The target was a DUF1292 domain-containing protein from Bacillota.

Target sequence: MKKIICKYEYDTEKAVIIKKSTAGAFGDADGYEETLYQTADGKYFIYVNGGTDSAYPKEDIKRIAKDKVEAWIQEHT

Starting antibody Fv, with each chain numbered sequentially: VH: QVQLVQSGAEVKKPGASVKVSCKASGYTFTRHPMHWVRQAPGQGLEWMGYIVLLFQVTKYNEKFKGKATMTSDTSASTAYMELSSLRSDDTAVYYCARLQEGSDALAYWGQGTTVTVSS VL: DIVMTQSPSTLSASVGDRVTITCKASQSISNYLAWYQQKPGKAPKLLISDASTLQSGVPSRFSGSGSGTEFTLTISSLQPDDFATYFCQQFLSYPTTFGQGTKLEIK

Co-folded model of the target and the binder:
Amino acid sequence: MKKIICKYEYDTEKAVIIKKSTAGAFGDADGYEETLYQTADGKYFIYVNGGTDSAYPKEDIKRIAKDKVEAWIQEHT
Amino acid sequence: QVQLVQSGAEVKKPGASVKVSCKASGYTFTRHPMHWVRQAPGQGLEWMGYIVLLFQVTKYNEKFKGKATMTSDTSASTAYMELSSLRSDDTAVYYCARLQEGSDALAYWGQGTTVTVSS
Amino acid sequence: DIVMTQSPSTLSASVGDRVTITCKASQSISNYLAWYQQKPGKAPKLLISDASTLQSGVPSRFSGSGSGTEFTLTISSLQPDDFATYFCQQFLSYPTTFGQGTKLEIK
Repeated sequence: MKKIICKYEYDTEKAVIIKKSTAGAFGDADGYEETLYQTADGKYFIYVNGGTDSAYPKEDIKRIAKDKVEAWIQEHT
Repeated sequence: QVQLVQSGAEVKKPGASVKVSCKASGYTFTRHPMHWVRQAPGQGLEWMGYIVLLFQVTKYNEKFKGKATMTSDTSASTAYMELSSLRSDDTAVYYCARLQEGSDALAYWGQGTTVTVSS
Repeated sequence: DIVMTQSPSTLSASVGDRVTITCKASQSISNYLAWYQQKPGKAPKLLISDASTLQSGVPSRFSGSGSGTEFTLTISSLQPDDFATYFCQQFLSYPTTFGQGTKLEIK
């Protein structure tokens, strides 16, 4: 998935996965995934996708500030 | 000012390994992935991969998986690339490089490390 | 992988000449293209990013154009310092790939 936010491109095919997180079983209507990526130039983003009744009923890309990355990892470990 | 300073030239025999270093200065080392590019004699440039330095997560060009291993020492602001089971066709100049912000163009380059593999 | 093909492989020219180097992509890369200059024994130097954006400190006689599959680097009036090898790079997708290079020689 690719998304442009404030002139910057975020692309799951170019970036590397730092951490994957799932809630519920994927395929369940309320299940979802969140995946932390870092781009080739050092920016961070979260890819989200889930069932129609989940927190993320459509796939999306959300930015995350570098100073919030460690807390996010701890919360999803 | 961004500087990338690499270790010196190496001459190796087939079957040996080599570890090239790249010391960064002039920026926060862990904020920018380190890229590696090779250039065989008289040839073009080949992107080998990058390492996310804080988490040591790598993205390799499939061609170099099993040949190259990228690591770092964040306390020394130094990235490393190890080449294993050297063959004569591994003879090349190896560059570390960093991207320009906002594009995947390689704006900052080390001076290169010549690795020569000969019997 | 996206294949980048440069032409010509070698170009002979004189100081003051206008030269044009072409880079062709095996599929559309929009404007995700960079140009590099490399002199013998030296690392490549980034000249142009995003097909046409001139890098700081690069002389204005260098220009880039193109979009999609075909791109050009132009030197409007060749100087002695410009004899080098030139590479294009696509960065639309990984692995990022380079053209084979164009060697610009003094005539």

All structures, and all effects of mutations on binding, were computed rather than measured.

## Variant 1: heavy-chain Y50F

Heavy-chain Y50F, in CDR-H2, weakened predicted binding to the target. In the starting baseline, Tyr50 lay against target Val16 and Ala40 and hydrogen-bonded to the backbone of target Lys14. The variant could not be placed reliably on the target, so its contacts were unknown. Phenylalanine keeps the ring but lacks the hydroxyl, which made that hydrogen bond the likely loss.

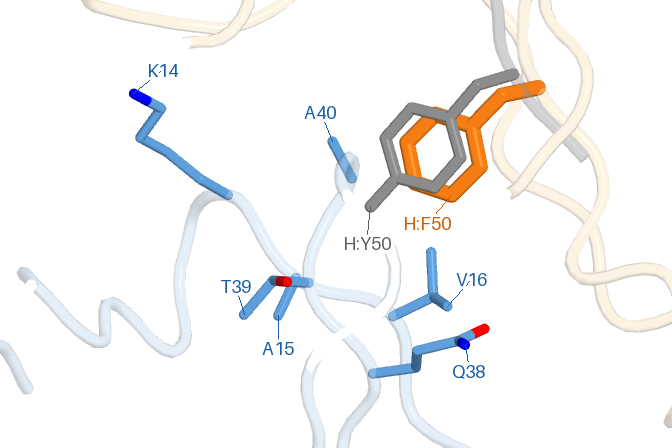
Heavy-chain Y50F, with the old side chain in gray, the new one in orange, and target residues including Lys14, Val16 and Ala40 in blue. Here and below, any dashes link polar atoms that lie close in one sampled model; the text follows the consensus of the predictions, so the two can differ.

## Variant 2: light-chain Y94F

Under light-chain Y94F, predicted affinity went up. Both the old and the new ring at this CDR-L3 position rested against target Lys14 and Ala40, so the contacts did not explain the gain. Possibly the alanine methyl and the lysine's hydrocarbon stem suited a wholly nonpolar neighbor. This variant became the baseline.

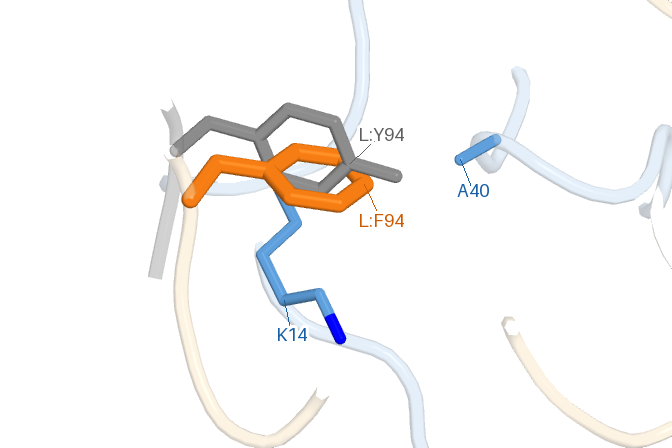
Light-chain Y94F beside target Lys14 and Ala40.

## Variant 3: heavy-chain Y50F, V57M and S103G

The variant combining heavy-chain Y50F, V57M and S103G lost much of its predicted affinity and was set aside. In the baseline, Tyr50 hydrogen-bonded to the target backbone at both Lys14 and Val16, Val57 in CDR-H2 leaned on target Val16, and Ser103 in CDR-H3 grazed target Asp41. No dependable model of the new complex emerged. The missing hydroxyl probably contributed, but its cost could not be separated from those of a longer methionine and a more flexible glycine.

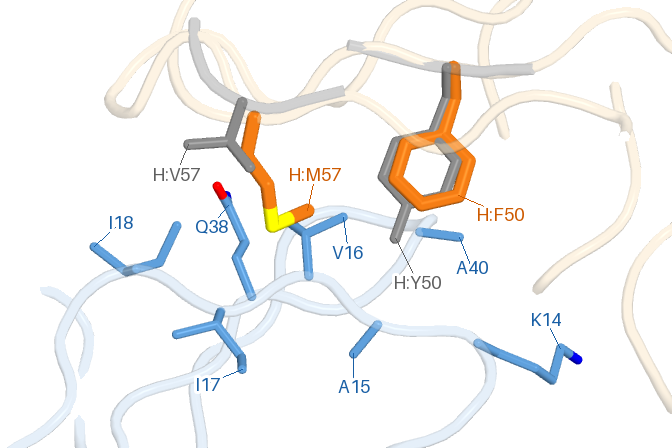
Heavy-chain Y50F and V57M, overlaid on the baseline pose near target Lys14, Val16, Ile18 and Ala40.

## Variant 4: heavy-chain V52G

The computed verdict on heavy-chain V52G was greatly reduced binding. Val52, in CDR-H2, had nestled against target Val16 and Gln38, whereas the variant's position on the target was uncertain. Glycine has no side chain to fill that space, so it probably left a gap and may also have loosened the loop. Valine stayed.

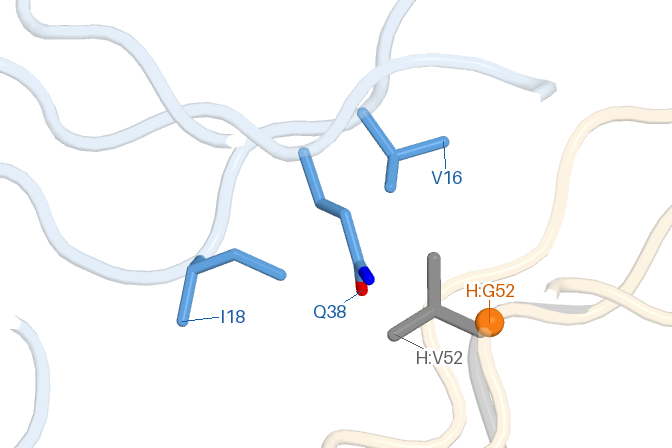
Heavy-chain V52G, overlaid on the baseline pose near target Val16, Ile18 and Gln38.

## Variant 5: light-chain F94R

Modelling placed light-chain F94R far below the baseline. Phe94 had covered target Lys14 and Ala40, and the arginine variant gave no trustworthy bound structure. A positive charge beside the lysine, in place of a nonpolar ring, was a plausible cause. Phe94 was kept.

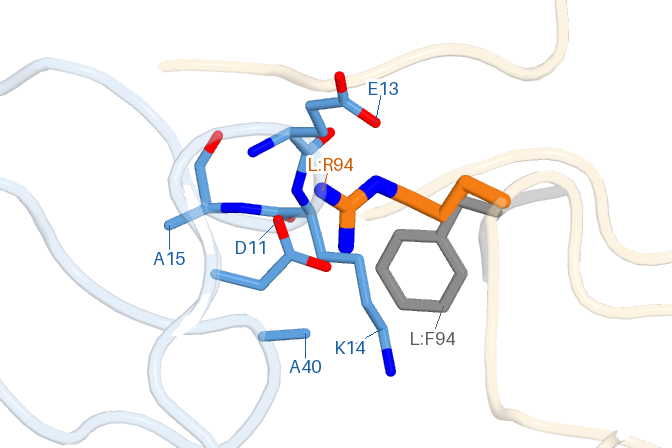
Light-chain F94R, overlaid on the baseline pose near target Asp11, Glu13, Lys14 and Ala40.

## Variant 6: heavy-chain R31D

Heavy-chain R31D, in CDR-H1, strengthened predicted binding. Arg31 had pressed against target Lys66, holding two positive charges close together. Asp31 kept the contact and formed a salt bridge, so the gain most likely came from turning repulsion into attraction. Elsewhere, light-chain Tyr32 picked up a hydrogen bond to target Glu9. R31D joined light-chain Y94F in the baseline.

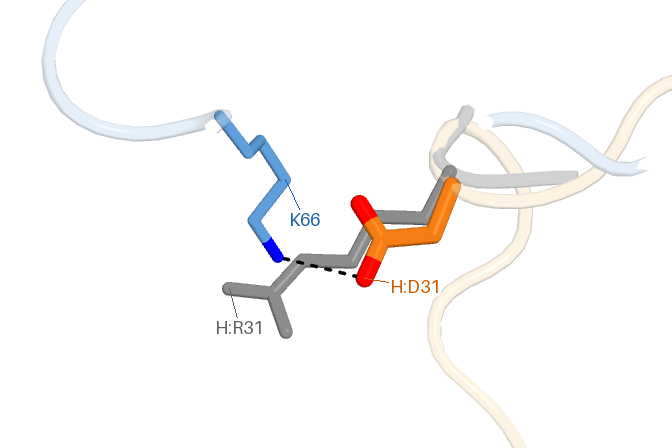
Heavy-chain R31D beside target Lys66.

## Variant 7: heavy-chain L99W

Under heavy-chain L99W, predicted affinity fell sharply. At this CDR-H3 position, tryptophan met target Ala40 and Asp41 just as leucine had, but the contacts of CDR-H2 shifted. Heavy-chain Tyr50 lost its hydrogen bond to the backbone of target Lys14 and gained one to that of Gln38. Heavy-chain Lys59 lost both its bond to the target Glu13 backbone and its contact with target Lys14.

Heavy-chain Val52 and Phe55 newly reached target Ile18 and Val69, respectively, which evidently did not compensate. The bulky indole seemed to have nudged the antibody into a poorer fit, and Leu99 was retained.

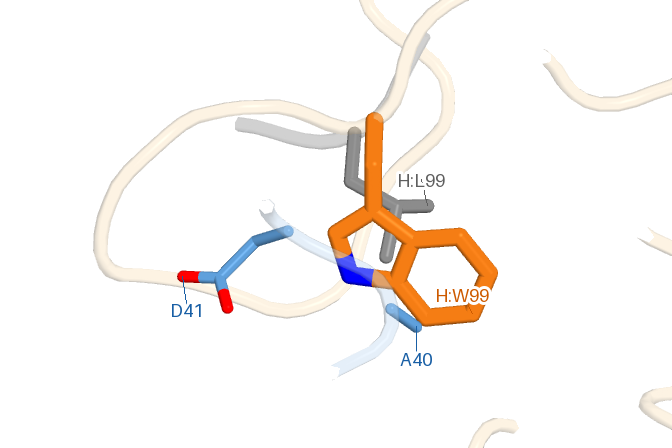
Heavy-chain L99W beside target Ala40 and Asp41.

## Variant 8: heavy-chain G102L

The heavy-chain G102L variant roughly kept its predicted affinity. Gly102, in CDR-H3, had hydrogen-bonded through its backbone to target Asp41. Leucine lost that bond and only brushed target Tyr8, Asp41 and Lys43, while heavy-chain Asp104 gained a hydrogen bond to target Tyr8. The two changes may have cancelled out. The baseline kept glycine.

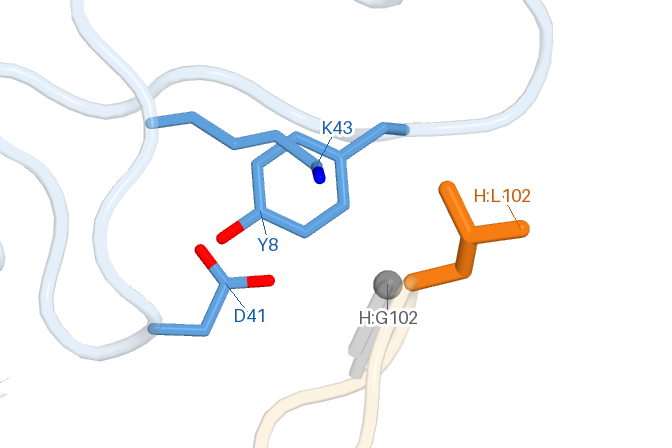
Heavy-chain G102L beside target Tyr8, Asp41 and Lys43.

## Variant 9: light-chain S93R

The computed verdict on light-chain S93R was essentially unchanged binding. Ser93, in CDR-L3, had made only glancing contact with target Lys14, and arginine found no consistent partner. The side chain probably pointed toward solvent, which would explain why arginine was tolerated here but not at neighboring position 94. The mutation was not carried forward.

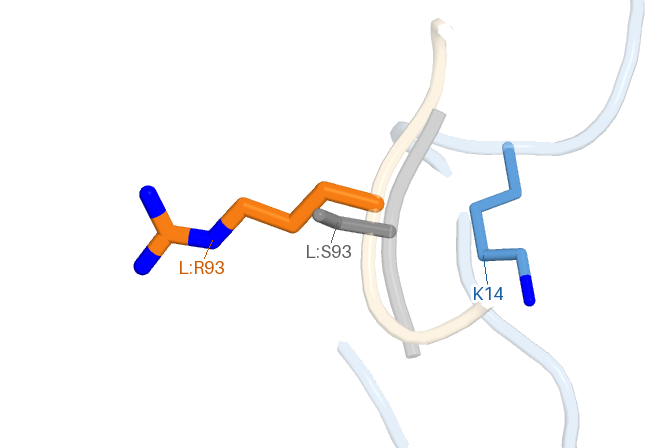
Light-chain S93R with target Lys14.

## Variant 10: light-chain F94D

The calculations put light-chain F94D far below the baseline. The ring that had rested on target Lys14 and Ala40 was gone, and no reliable binding arrangement was found. Aspartate might have been expected to pair with the lysine, yet charges of both signs had now fared badly here. The position appeared to need a broad nonpolar surface more than a charge, and Phe94 remained.

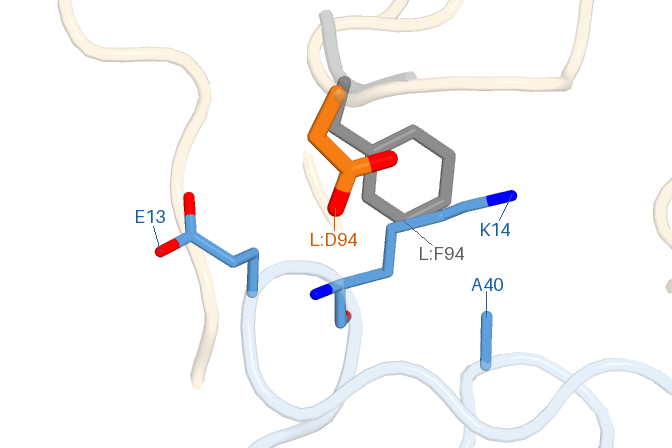
Light-chain F94D with target Glu13, Lys14 and Ala40.

## Variant 11: heavy-chain H32K and L54T, light-chain L92E

Heavy-chain H32K and L54T, together with light-chain L92E, strengthened predicted binding. In CDR-H1, His32 had scarcely reached target Asp41, whereas Lys32 formed a salt bridge with it and a hydrogen bond to its backbone. In CDR-L3, Leu92 had skimmed target Lys2 and Lys14, whereas Glu92 made a salt bridge with Lys2. In CDR-H2, Thr54 touched target Tyr44 only lightly, as leucine had.

The new charges also had unfavorable neighbors: target Lys43 for heavy-chain Lys32, and target Glu9 for light-chain Glu92. Heavy-chain Asp104 gained a hydrogen bond to target Tyr8 and no longer sat close to the like charge of target Asp41, although heavy-chain Glu101 now did. The two salt bridges were a plausible source of the gain, but no mutation was tested alone. All three entered the baseline.

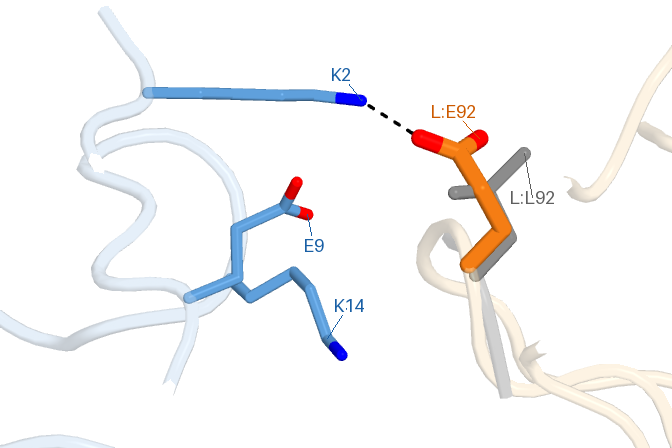
Light-chain L92E with target Lys2, Glu9 and Lys14.

## Variant 12: heavy-chain F55M

Under heavy-chain F55M, predicted affinity went down. Phe55, in CDR-H2, had spanned a hydrophobic patch formed by target Ile18, Tyr44 and Ile73, of which methionine held only Ile18. A slim, flexible side chain apparently could not cover the patch as the flat ring did, despite being nonpolar too. The baseline kept phenylalanine.

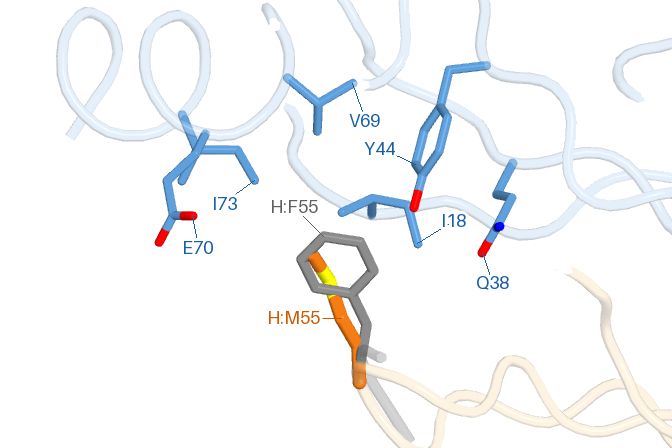
Heavy-chain F55M among target residues including Ile18, Tyr44 and Ile73.

## Variant 13: heavy-chain P33Y

The heavy-chain P33Y variant lost a great deal of predicted affinity and was dropped. Pro33, in CDR-H1, had fitted against target Ala40, Asp41 and Gly42. With tyrosine, the complex could not be modelled with confidence. The large ring probably had no room against this stretch of the target, and the loop may also have missed proline's rigidity.

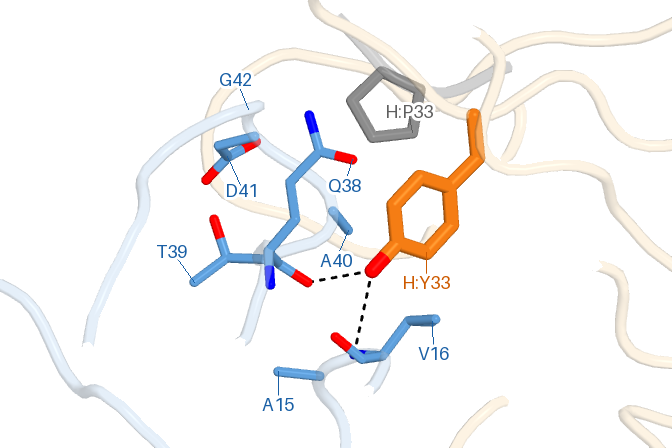
Heavy-chain P33Y with target residues including Ala40, Asp41 and Gly42.

## Variant 14: heavy-chain K32H, V52Y and K59N

For heavy-chain K32H, V52Y and K59N together, the computed verdict was greatly reduced binding. Lys32 had paired with target Asp41, and Val52 had sat against target Val16 and Gln38. Lys59, in CDR-H2, had hydrogen-bonded to the target Glu13 backbone while lying along target Lys14 and Val16.

The variant's placement was too uncertain to reveal new contacts. A lost salt bridge, crowding by tyrosine and the shorter reach of asparagine were all possible causes, and none could be singled out. The baseline stood.

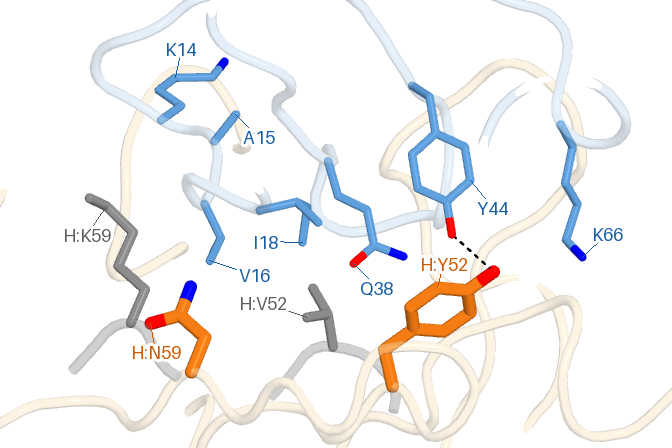
Heavy-chain V52Y and K59N with target residues including Lys14, Val16 and Gln38.

## Variant 15: heavy-chain Y50F

Modelling placed heavy-chain Y50F below the current baseline, as it had with the starting design. This time the contacts could be compared. Phe50 still lay against target Val16 and Ala40, but the hydrogen bonds to the target backbone at Lys14 and Val16 were gone. Because the packing survived, the result pointed to the hydroxyl as the missing contribution. Tyr50 was kept.

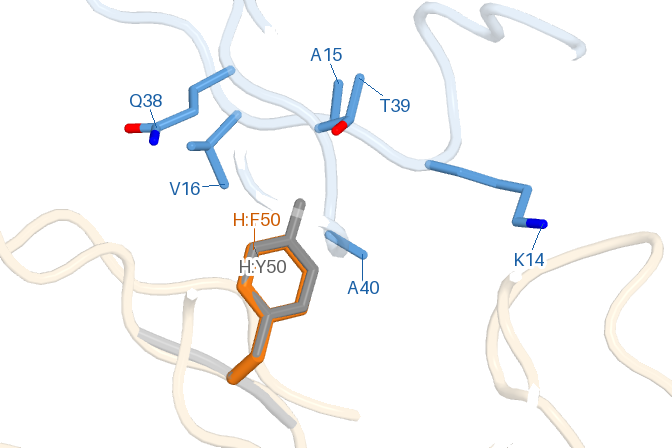
Heavy-chain Y50F with target residues including Lys14, Val16 and Ala40.

## The resulting design

Variant 11 was the best overall, with predicted binding far better than that of the start and a confidently modelled interface. It carried heavy-chain R31D, H32K and L54T, and light-chain L92E and Y94F.

Final sequence: VH: QVQLVQSGAEVKKPGASVKVSCKASGYTFTDKPMHWVRQAPGQGLEWMGYIVLTFQVTKYNEKFKGKATMTSDTSASTAYMELSSLRSDDTAVYYCARLQEGSDALAYWGQGTTVTVSS VL: DIVMTQSPSTLSASVGDRVTITCKASQSISNYLAWYQQKPGKAPKLLISDASTLQSGVPSRFSGSGSGTEFTLTISSLQPDDFATYFCQQFESFPTTFGQGTKLEIK

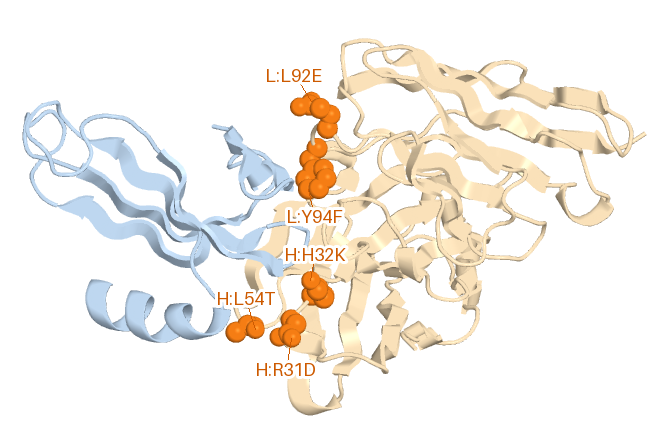
The whole final complex, with the target in pale blue, the antibody in pale orange, and side chains that differ from the start as orange spheres.

## What the predictions favored

The predictions favored a close fit around target Val16, Gln38 and the stretch from Ala40 to Gly42. Modestly sized nonpolar residues supplied it: heavy-chain Pro33, Val52 and Leu99. Aromatic rings were preferred at heavy-chain 55, across target Ile18, Tyr44 and Ile73, and at light-chain 94, against target Lys14 and Ala40. Tyrosine outperformed phenylalanine at heavy-chain 50, where its hydroxyl reached the target backbone, while the order reversed at light-chain 94, where the hydroxyl made no bond to the target. Heavy-chain His35 and Lys59 also bonded to the target backbone, though neither was tested alone.

Around this core, the models favored complementary charges. The clearest case was an acidic residue at heavy-chain 31, facing target Lys66. Heavy-chain Lys32 facing target Asp41 and light-chain Glu92 facing target Lys2 were supported only as part of a combined change. Heavy-chain 102 and light-chain 93 each tolerated the one substitution tried.

By these predictions, the changes to avoid were bulky aromatics at heavy-chain 33 or 99, glycine at heavy-chain 52, loss of the hydroxyl at heavy-chain 50 or of the ring at heavy-chain 55, a positive charge beside target Lys66, and a charge of either sign at light-chain 94.